# Mutating a minibinder against a DUF192 protein

The target is a DUF192 domain-containing protein from Gammaproteobacteria.

Target sequence: MGRWSSLLALLVATAATADACEPAESLMQLPETQIVLENAAGTRHNIMVRVATGREARATGFQGVCPDVVRDMAILFIFPGQYFGSFHMHNVLAPLDIAFADESGRVLAVKTMALYQPGQTSPTYEPGGPFVYALEAAAGRLRMLLGGSLGGRLLVPQGARQ

Starting binder, 86 residues: MAYDEEPQEYLEEFYKGVKEGTLSKEEQRELIKKAMEEQSDIVVEENVDEATEILREKLLSENISFAEFWKLAKKIFKEMAELAKQ

Predicted complex (target, then binder):
């Protein structure tokens, strides 16, 4: 089984349907919690997030989710320990912001992830070191709330790690 | 969404097992082979042997962190994958 299949190319060839995206029923099954985003100036914003603590949920993310649903949602990825891997945009239908944070919630990087286009080398995203949290939201949203990368924090309630 | 998490799990087990002396050489090799197979469709057995030996010797000769080990392993696997295409 290859890590990436060509199934998406077949869907692009069918111009007859606009119902390829989903309204995120699987995402709606994830626990929801409020977290706080604190920027470098100390300004705080409360946001609601869906929490992905299992490997399957972390591997699923926003895949196939309709862009208007992506606009209104955020996913907090929680790893059981330091994660050294990366994130990708395969099968994601709207551009995203991602914020990476360490175990204490210190923001390591904020990046915008562009739509992946078939036929290109698939870019991956990571903060240049290990992280414990990743937060995905619609492009522009996290950059607005956190600014750049330095000095920001994610305040994650302890119960969200369940 | 998160990229494939399995390569890190194999490399963590290798790192811990080599440093603690709890893995046979065959077990060490199998973990490296699995980590390489997650990153490339073409994995040459001689390259698995070589990568395993390089990584094992590095861990035994130096006290490097997992972060440093991960960077080394990733570099080696990339180089081996490029050689396998030639």
């Amino acid at each position: 089984m290859g890590r990436w299949s060509s199934l998406l190319a077949l869907l692009v060839a069918t111009a007859a349907t606009a119902d390829a995206c989903e309204p995120a029923e699987s995402l709606m099954q994830l626990p929801e919690t409020q977290i706080v985003l604190e920027n470098a100036a100390g300004t705080r914003h409360n946001i609601m997030v869906r929490v992905a603590t299992g490997r399957e949920a972390r591997a699923t993310g926003f895949q196939g989710v309709c862009p208007d649903v992506v606009r209104d949602m955020a996913i907090l990825f929680i790893f059981p320990g330091q994660y050294f891997g990366s994130f990708h945009m395969h099968n994601v239908l709207a551009p995203l912001d991602i914020a990476f944070a360490d175990e204490s919630g210190r923001v390591l990087a904020v990046k915008t992830m562009a739509l992946y286009q078939p036929g290109q080398t698939s870019p991956t995203y990571e903060p240049g070191g290990p992280f414990v949290y990743a937060l995905e939201a619609a492009a522009g949203r996290l950059r607005m709330l956190l600014g750049g990368s330095l000095g920001g924090r994610l305040l994650v309630p302890q119960g969200a790690r369940q | 969404m998160a990229y494939d998490e399995e390569p890190q799990e194999y490399l963590e087990e290798f790192y811990k097992g080599v440093k603690e002396g709890t893995l046979s050489k065959e077990e060490q090799r199998e973990l490296i082979k699995k980590a390489m197979e997650e990153q490339s469709d073409i994995v040459v057995e001689e390259n698995v042997d070589e990568a395993t030996e390089i990584l094992r010797e590095k861990l035994l000769s130096e006290n490097i962190s997992f972060a440093e080990f991960w960077k080394l392993a990733k570099k080696i696997f990339k180089e081996m994958a490029e050689l396998a295409k030639q």

The target's site includes a helix bearing R55 and R58, an aromatic-rich loop from F79 to V92, and strand residues such as E136. The starting binder meets it with its N-terminal tail and its first and fourth helices.

All structures and effects on binding are computed, not measured. Each variant is made from and compared with the incumbent, the best design so far.

## A to E at position 2, Y to W at 3, Q to A at 8, D to Q at 41

With these mutations, the binder is predicted to hold the target far less firmly. No reliable pose emerges. Binder A2 originally sits against target F79 and F87, where a charge probably fits poorly, and alanine cannot make binder Q8's hydrogen bonds to the target backbone. Binder D41 has no lasting contact to lose.

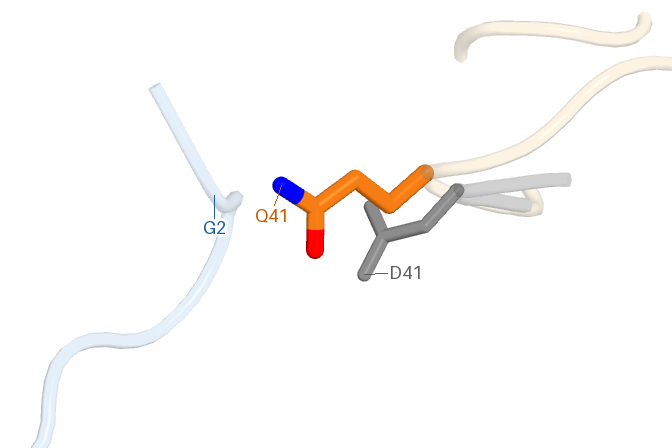
D to Q at position 41, overlaid on the earlier pose near target G2, with the old side chain gray, the new orange and target residues blue. In every panel, a dashed line is a polar contact in that particular model; a bond that most other predictions lack is treated as absent in the text.

## E to S at position 6, Q to S at 8

Modeling suggests that this pair greatly loosens binding, leaving the binder's placement uncertain. In the incumbent, E6 forms a salt bridge with target R55, and Q8 hydrogen-bonds to the backbone of target Q82 and F84. Serine is probably too short for either job.

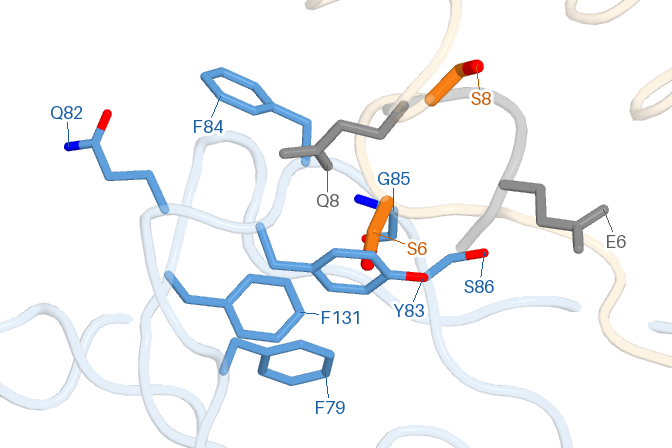
The serines at positions 6 and 8, overlaid on the earlier pose, with target Q82, Y83 and F84.

## M to Y at position 1, E to Q at 6, E to R at 38

The predicted verdict is an improved binder, which becomes the incumbent. Tyrosine keeps methionine's contacts, adds packing against target M89, H90 and V92, and hydrogen-bonds to the H90 backbone. Binder Q6 only grazes target R55, and binder R38 makes no steady contact.

Elsewhere, binder K74 gains a salt bridge to target E126, while binder Y3 loses a backbone bond to target S86. Fuller packing at position 1 may explain the gain, though no mutation is tested alone.

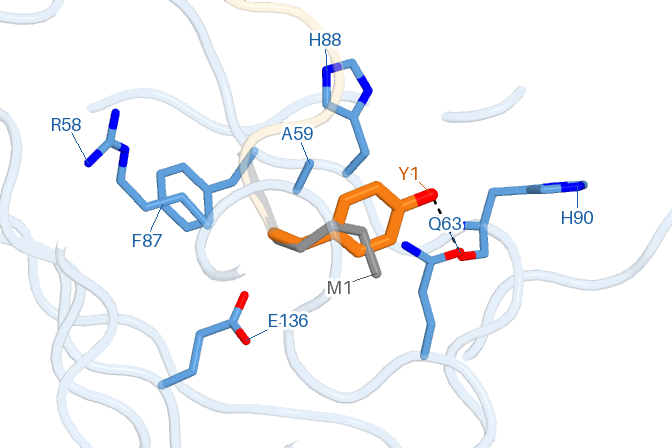
M to Y at position 1, with target Q63, H88, H90 and E136.

## F to L at position 66, K to L at 74

Due to these mutations, the modeled interaction is severely undermined. Neither leucine keeps hold of the target, so the packing against target F84 and the salt bridge to E126 both disappear. Leucine lacks lysine's charge and apparently phenylalanine's reach.

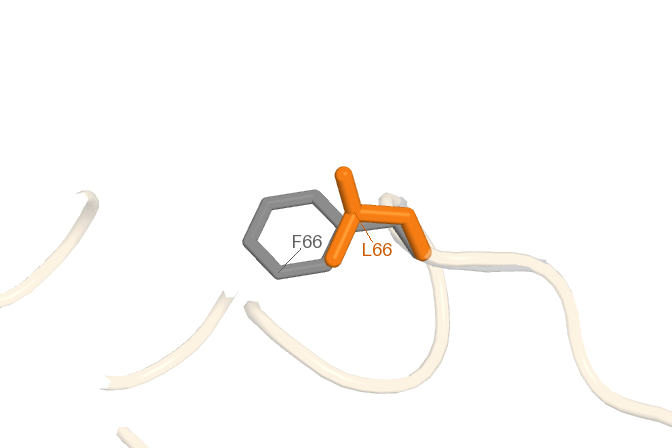
F to L at position 66, with the old binder overlaid on the new pose and no target residue near enough to draw.

## A to K at position 2, E to V at 9

This variant is expected to grip the target far more weakly. It has no dependable pose. Lysine probably crowds the spot alanine fills against target F79, Y83 and F87, and valine cannot keep the salt bridge to target R55.

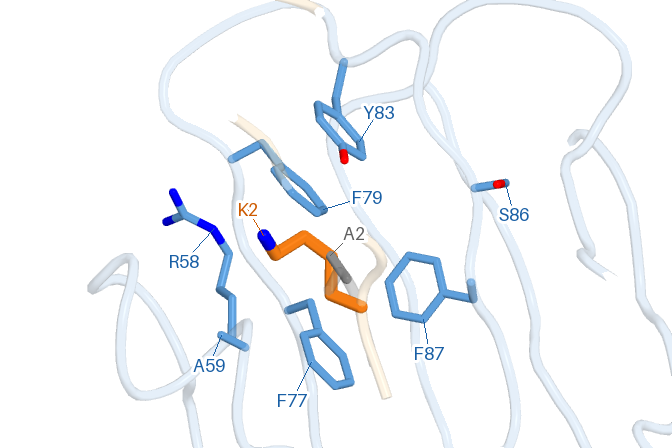
A to K at position 2, with target R58, F79, Y83 and F87.

## Y to L at position 1, Q to S at 8

The model points to much looser binding than the incumbent's, and cannot place this variant reliably. Leucine lacks the hydroxyl that bonds to target H90, and serine probably falls short of target Q82 and F84.

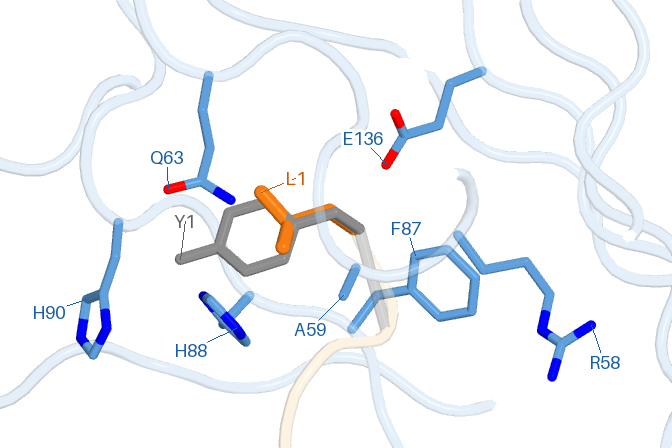
Y to L at position 1, with target H88, H90 and E136.

## Y to V at positions 1 and 3, Q to E at 6, Q to G at 8

The computed verdict is a badly impaired binder, with no trustworthy pose. The valines replace rings that rest against target H88, and glycine removes the side chain lying along target Y83 and F84. Any of these losses could contribute.

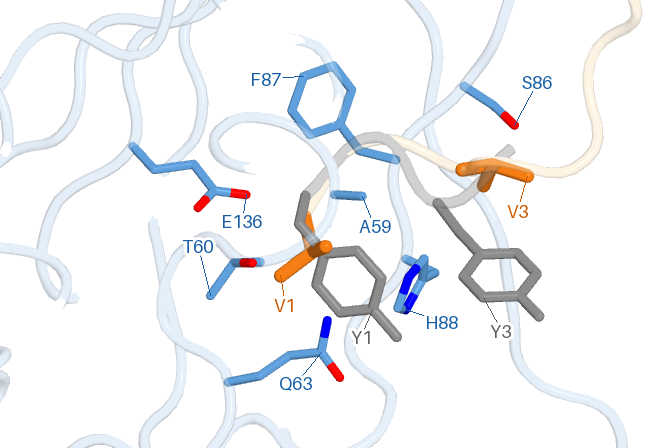
Y to V at positions 1 and 3, with target S86, F87 and H88.

## Y to W at position 1, F to M at 66

These mutations undermine the predicted interaction. Tryptophan keeps tyrosine's hydrogen bonds but loses packing against target F77, M89 and V92, suggesting that the larger ring fits less well. Methionine still touches target F84, while binder K74 loses its salt bridge to target E126.

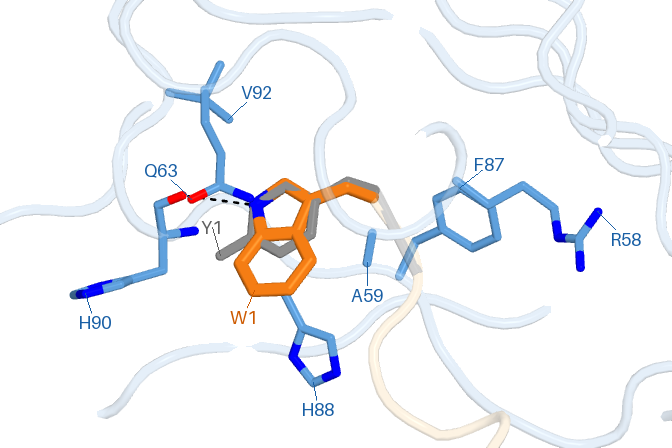
Y to W at position 1, with target H88, H90 and V92.

## Y to L at position 1, W to I at 70

With this pair, the binder's predicted hold is far weaker, and its pose is unresolved. Losing aromatic surface at separate patches, around target H88 and at target F84, is a plausible cause.

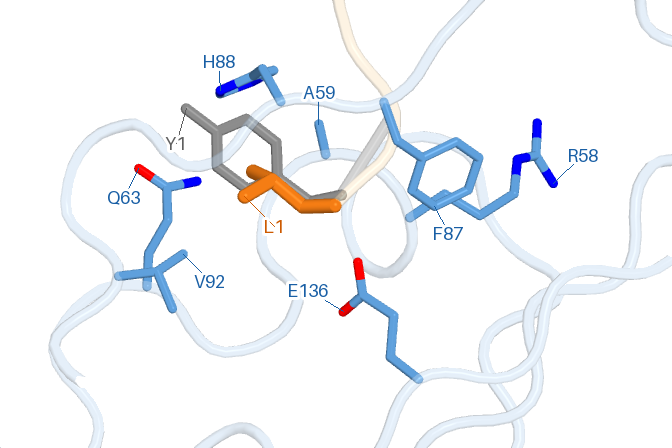
Y to L at position 1, with target Q63, H88 and V92.

## Q to E at position 6, E to D at 9

The modeled complex suggests tighter binding, and this variant becomes the incumbent. The shorter aspartate keeps the salt bridge to target R55, and binder E5 gains one to the same arginine. The restored binder E6 only brushes it. Added negative charge near this arginine may help, though the mutations' shares are unknown. Binder A2 loses its packing with target Y83, and binder K74 its bridge to target E126.

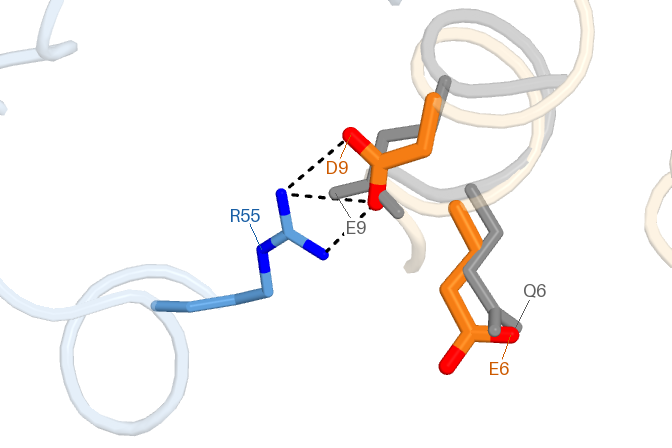
E to D at position 9 and Q to E at 6, with target R55.

## Y to R at position 1, D to Q at 4, E to Q at 5, E to N at 6

The prediction is a greatly impaired binder, without a settled pose. The incumbent's E5 forms salt bridges with target R55 and R58. Stripping acids and adding an arginine probably spoils the charge match with that helix.

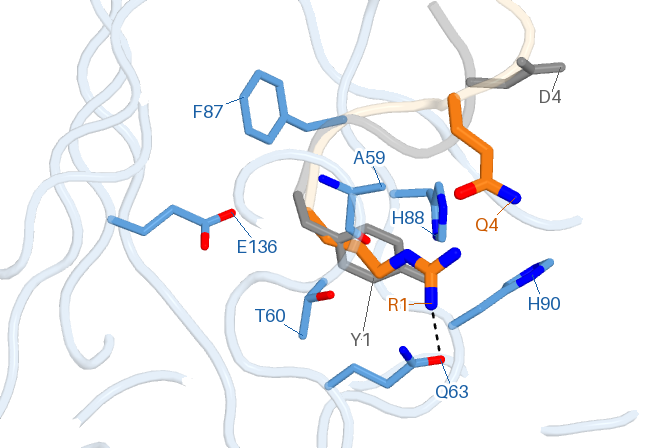
Y to R at position 1 and D to Q at 4, with target H88, H90 and E136.

## Y to G at position 1, Y to V at 3, I to L at 42, V to T at 44

Due to these mutations, the computed interaction is reinforced, and all four are carried forward. The tail shifts register by one residue. Binder G1 keeps only the backbone bond to target E136, while binder A2 takes over the backbone pairing with target H88 and packing against A59 and Q63.

Binder V3 moves into alanine's former place, bonding to the backbone of target R58 and nestling against F79, Y83 and F87. Valine may fill this hydrophobic spot better. Binder positions 42 and 44 make no stable contact before or after.

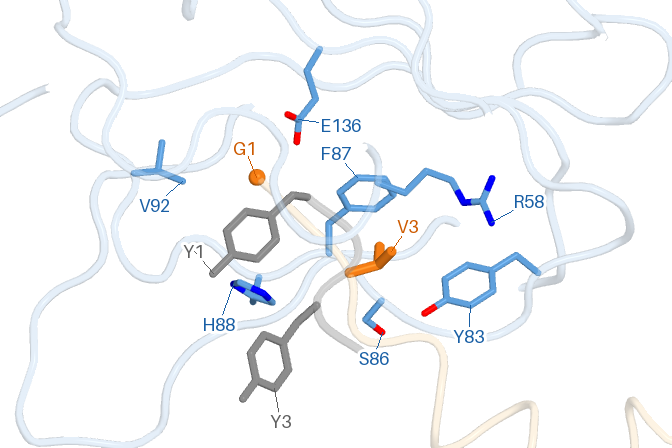
Y to G at position 1 and Y to V at 3, with target R58, Y83, F87 and E136.

## E to L at position 5, Q to W at 8, F to M at 66, K to M at 74

With these mutations, the binder is predicted to hold far less firmly. No convincing pose is found. Leucine cannot form a salt bridge with target R58, and tryptophan is unlikely to reproduce glutamine's bonds to target Q82 and F84.

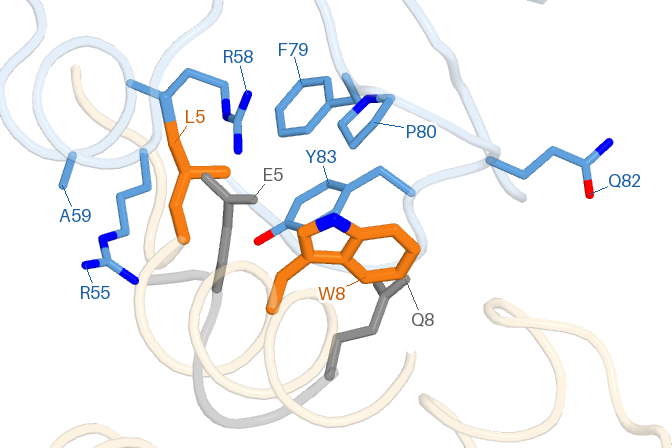
E to L at position 5 and Q to W at 8, with target R55, R58, Q82 and Y83.

## G to S at position 1, E to Y at 6, F to D at 66

The modeled complex suggests much looser binding. Serine adds hydrogen bonds to target F62, H88 and E136, and tyrosine merely skims target R55. Aspartate, however, loses target F84, and binder Q8 and W70 also shed contacts with that loop. Putting a charge at this hydrophobic patch probably outweighs the new bonds.

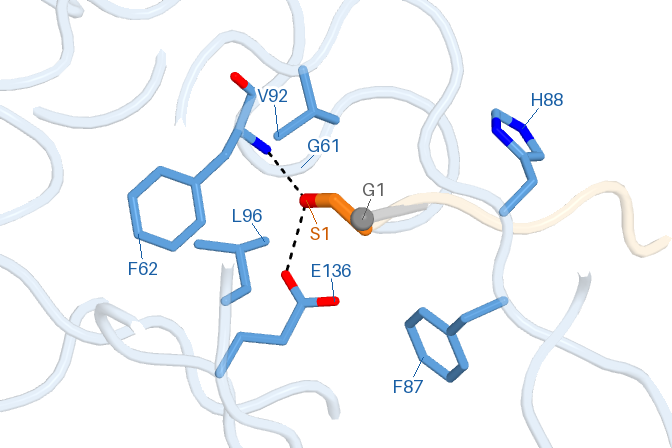
G to S at position 1, with target F62, H88, V92 and E136.

## E to A at position 6, A to I at 67

The predicted verdict is a strongly impaired binder. The contacts do not explain it: binder position 6 stays marginal to target R55, while isoleucine keeps target F84 and adds P130. Lost charge or crowding is possible.

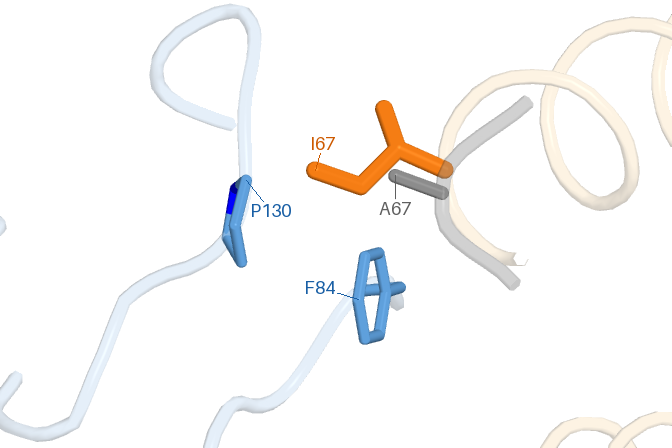
A to I at position 67, with target F84 and P130.

## What the target wants

The best design is the variant that introduces G1 and V3, and it is predicted to bind far better than the start. It also carries D9, R38, L42 and T44.

Final sequence: GAVDEEPQDYLEEFYKGVKEGTLSKEEQRELIKKAMERQSDLVTEENVDEATEILREKLLSENISFAEFWKLAKKIFKEMAELAKQ

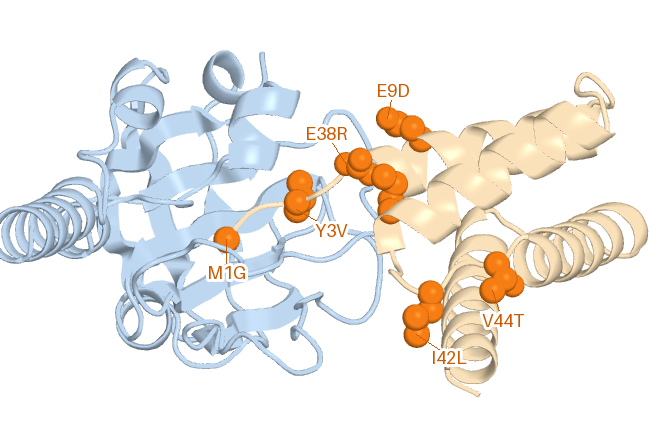
The final complex, with the target pale blue, the binder pale orange and side chains that differ from the start as orange spheres.

The predictions favor a binder tail whose backbone bonds to target E136, H88 and R58, here through small G1 and A2 and a compact hydrophobic V3. They favor acids at binder positions 5 and 9, facing target R58 and R55, and glutamine at binder position 8 to reach the loop backbone. Around target F84, they favor aromatic binder F66 and W70 beside a small A67.

Variants fare poorly when they put charge at binder position 2, neutralize the acids at 5 or 9, replace Q8, remove the rings at 66 or 70, or enlarge A67. These mutations always come with others, so each individual preference is an inference.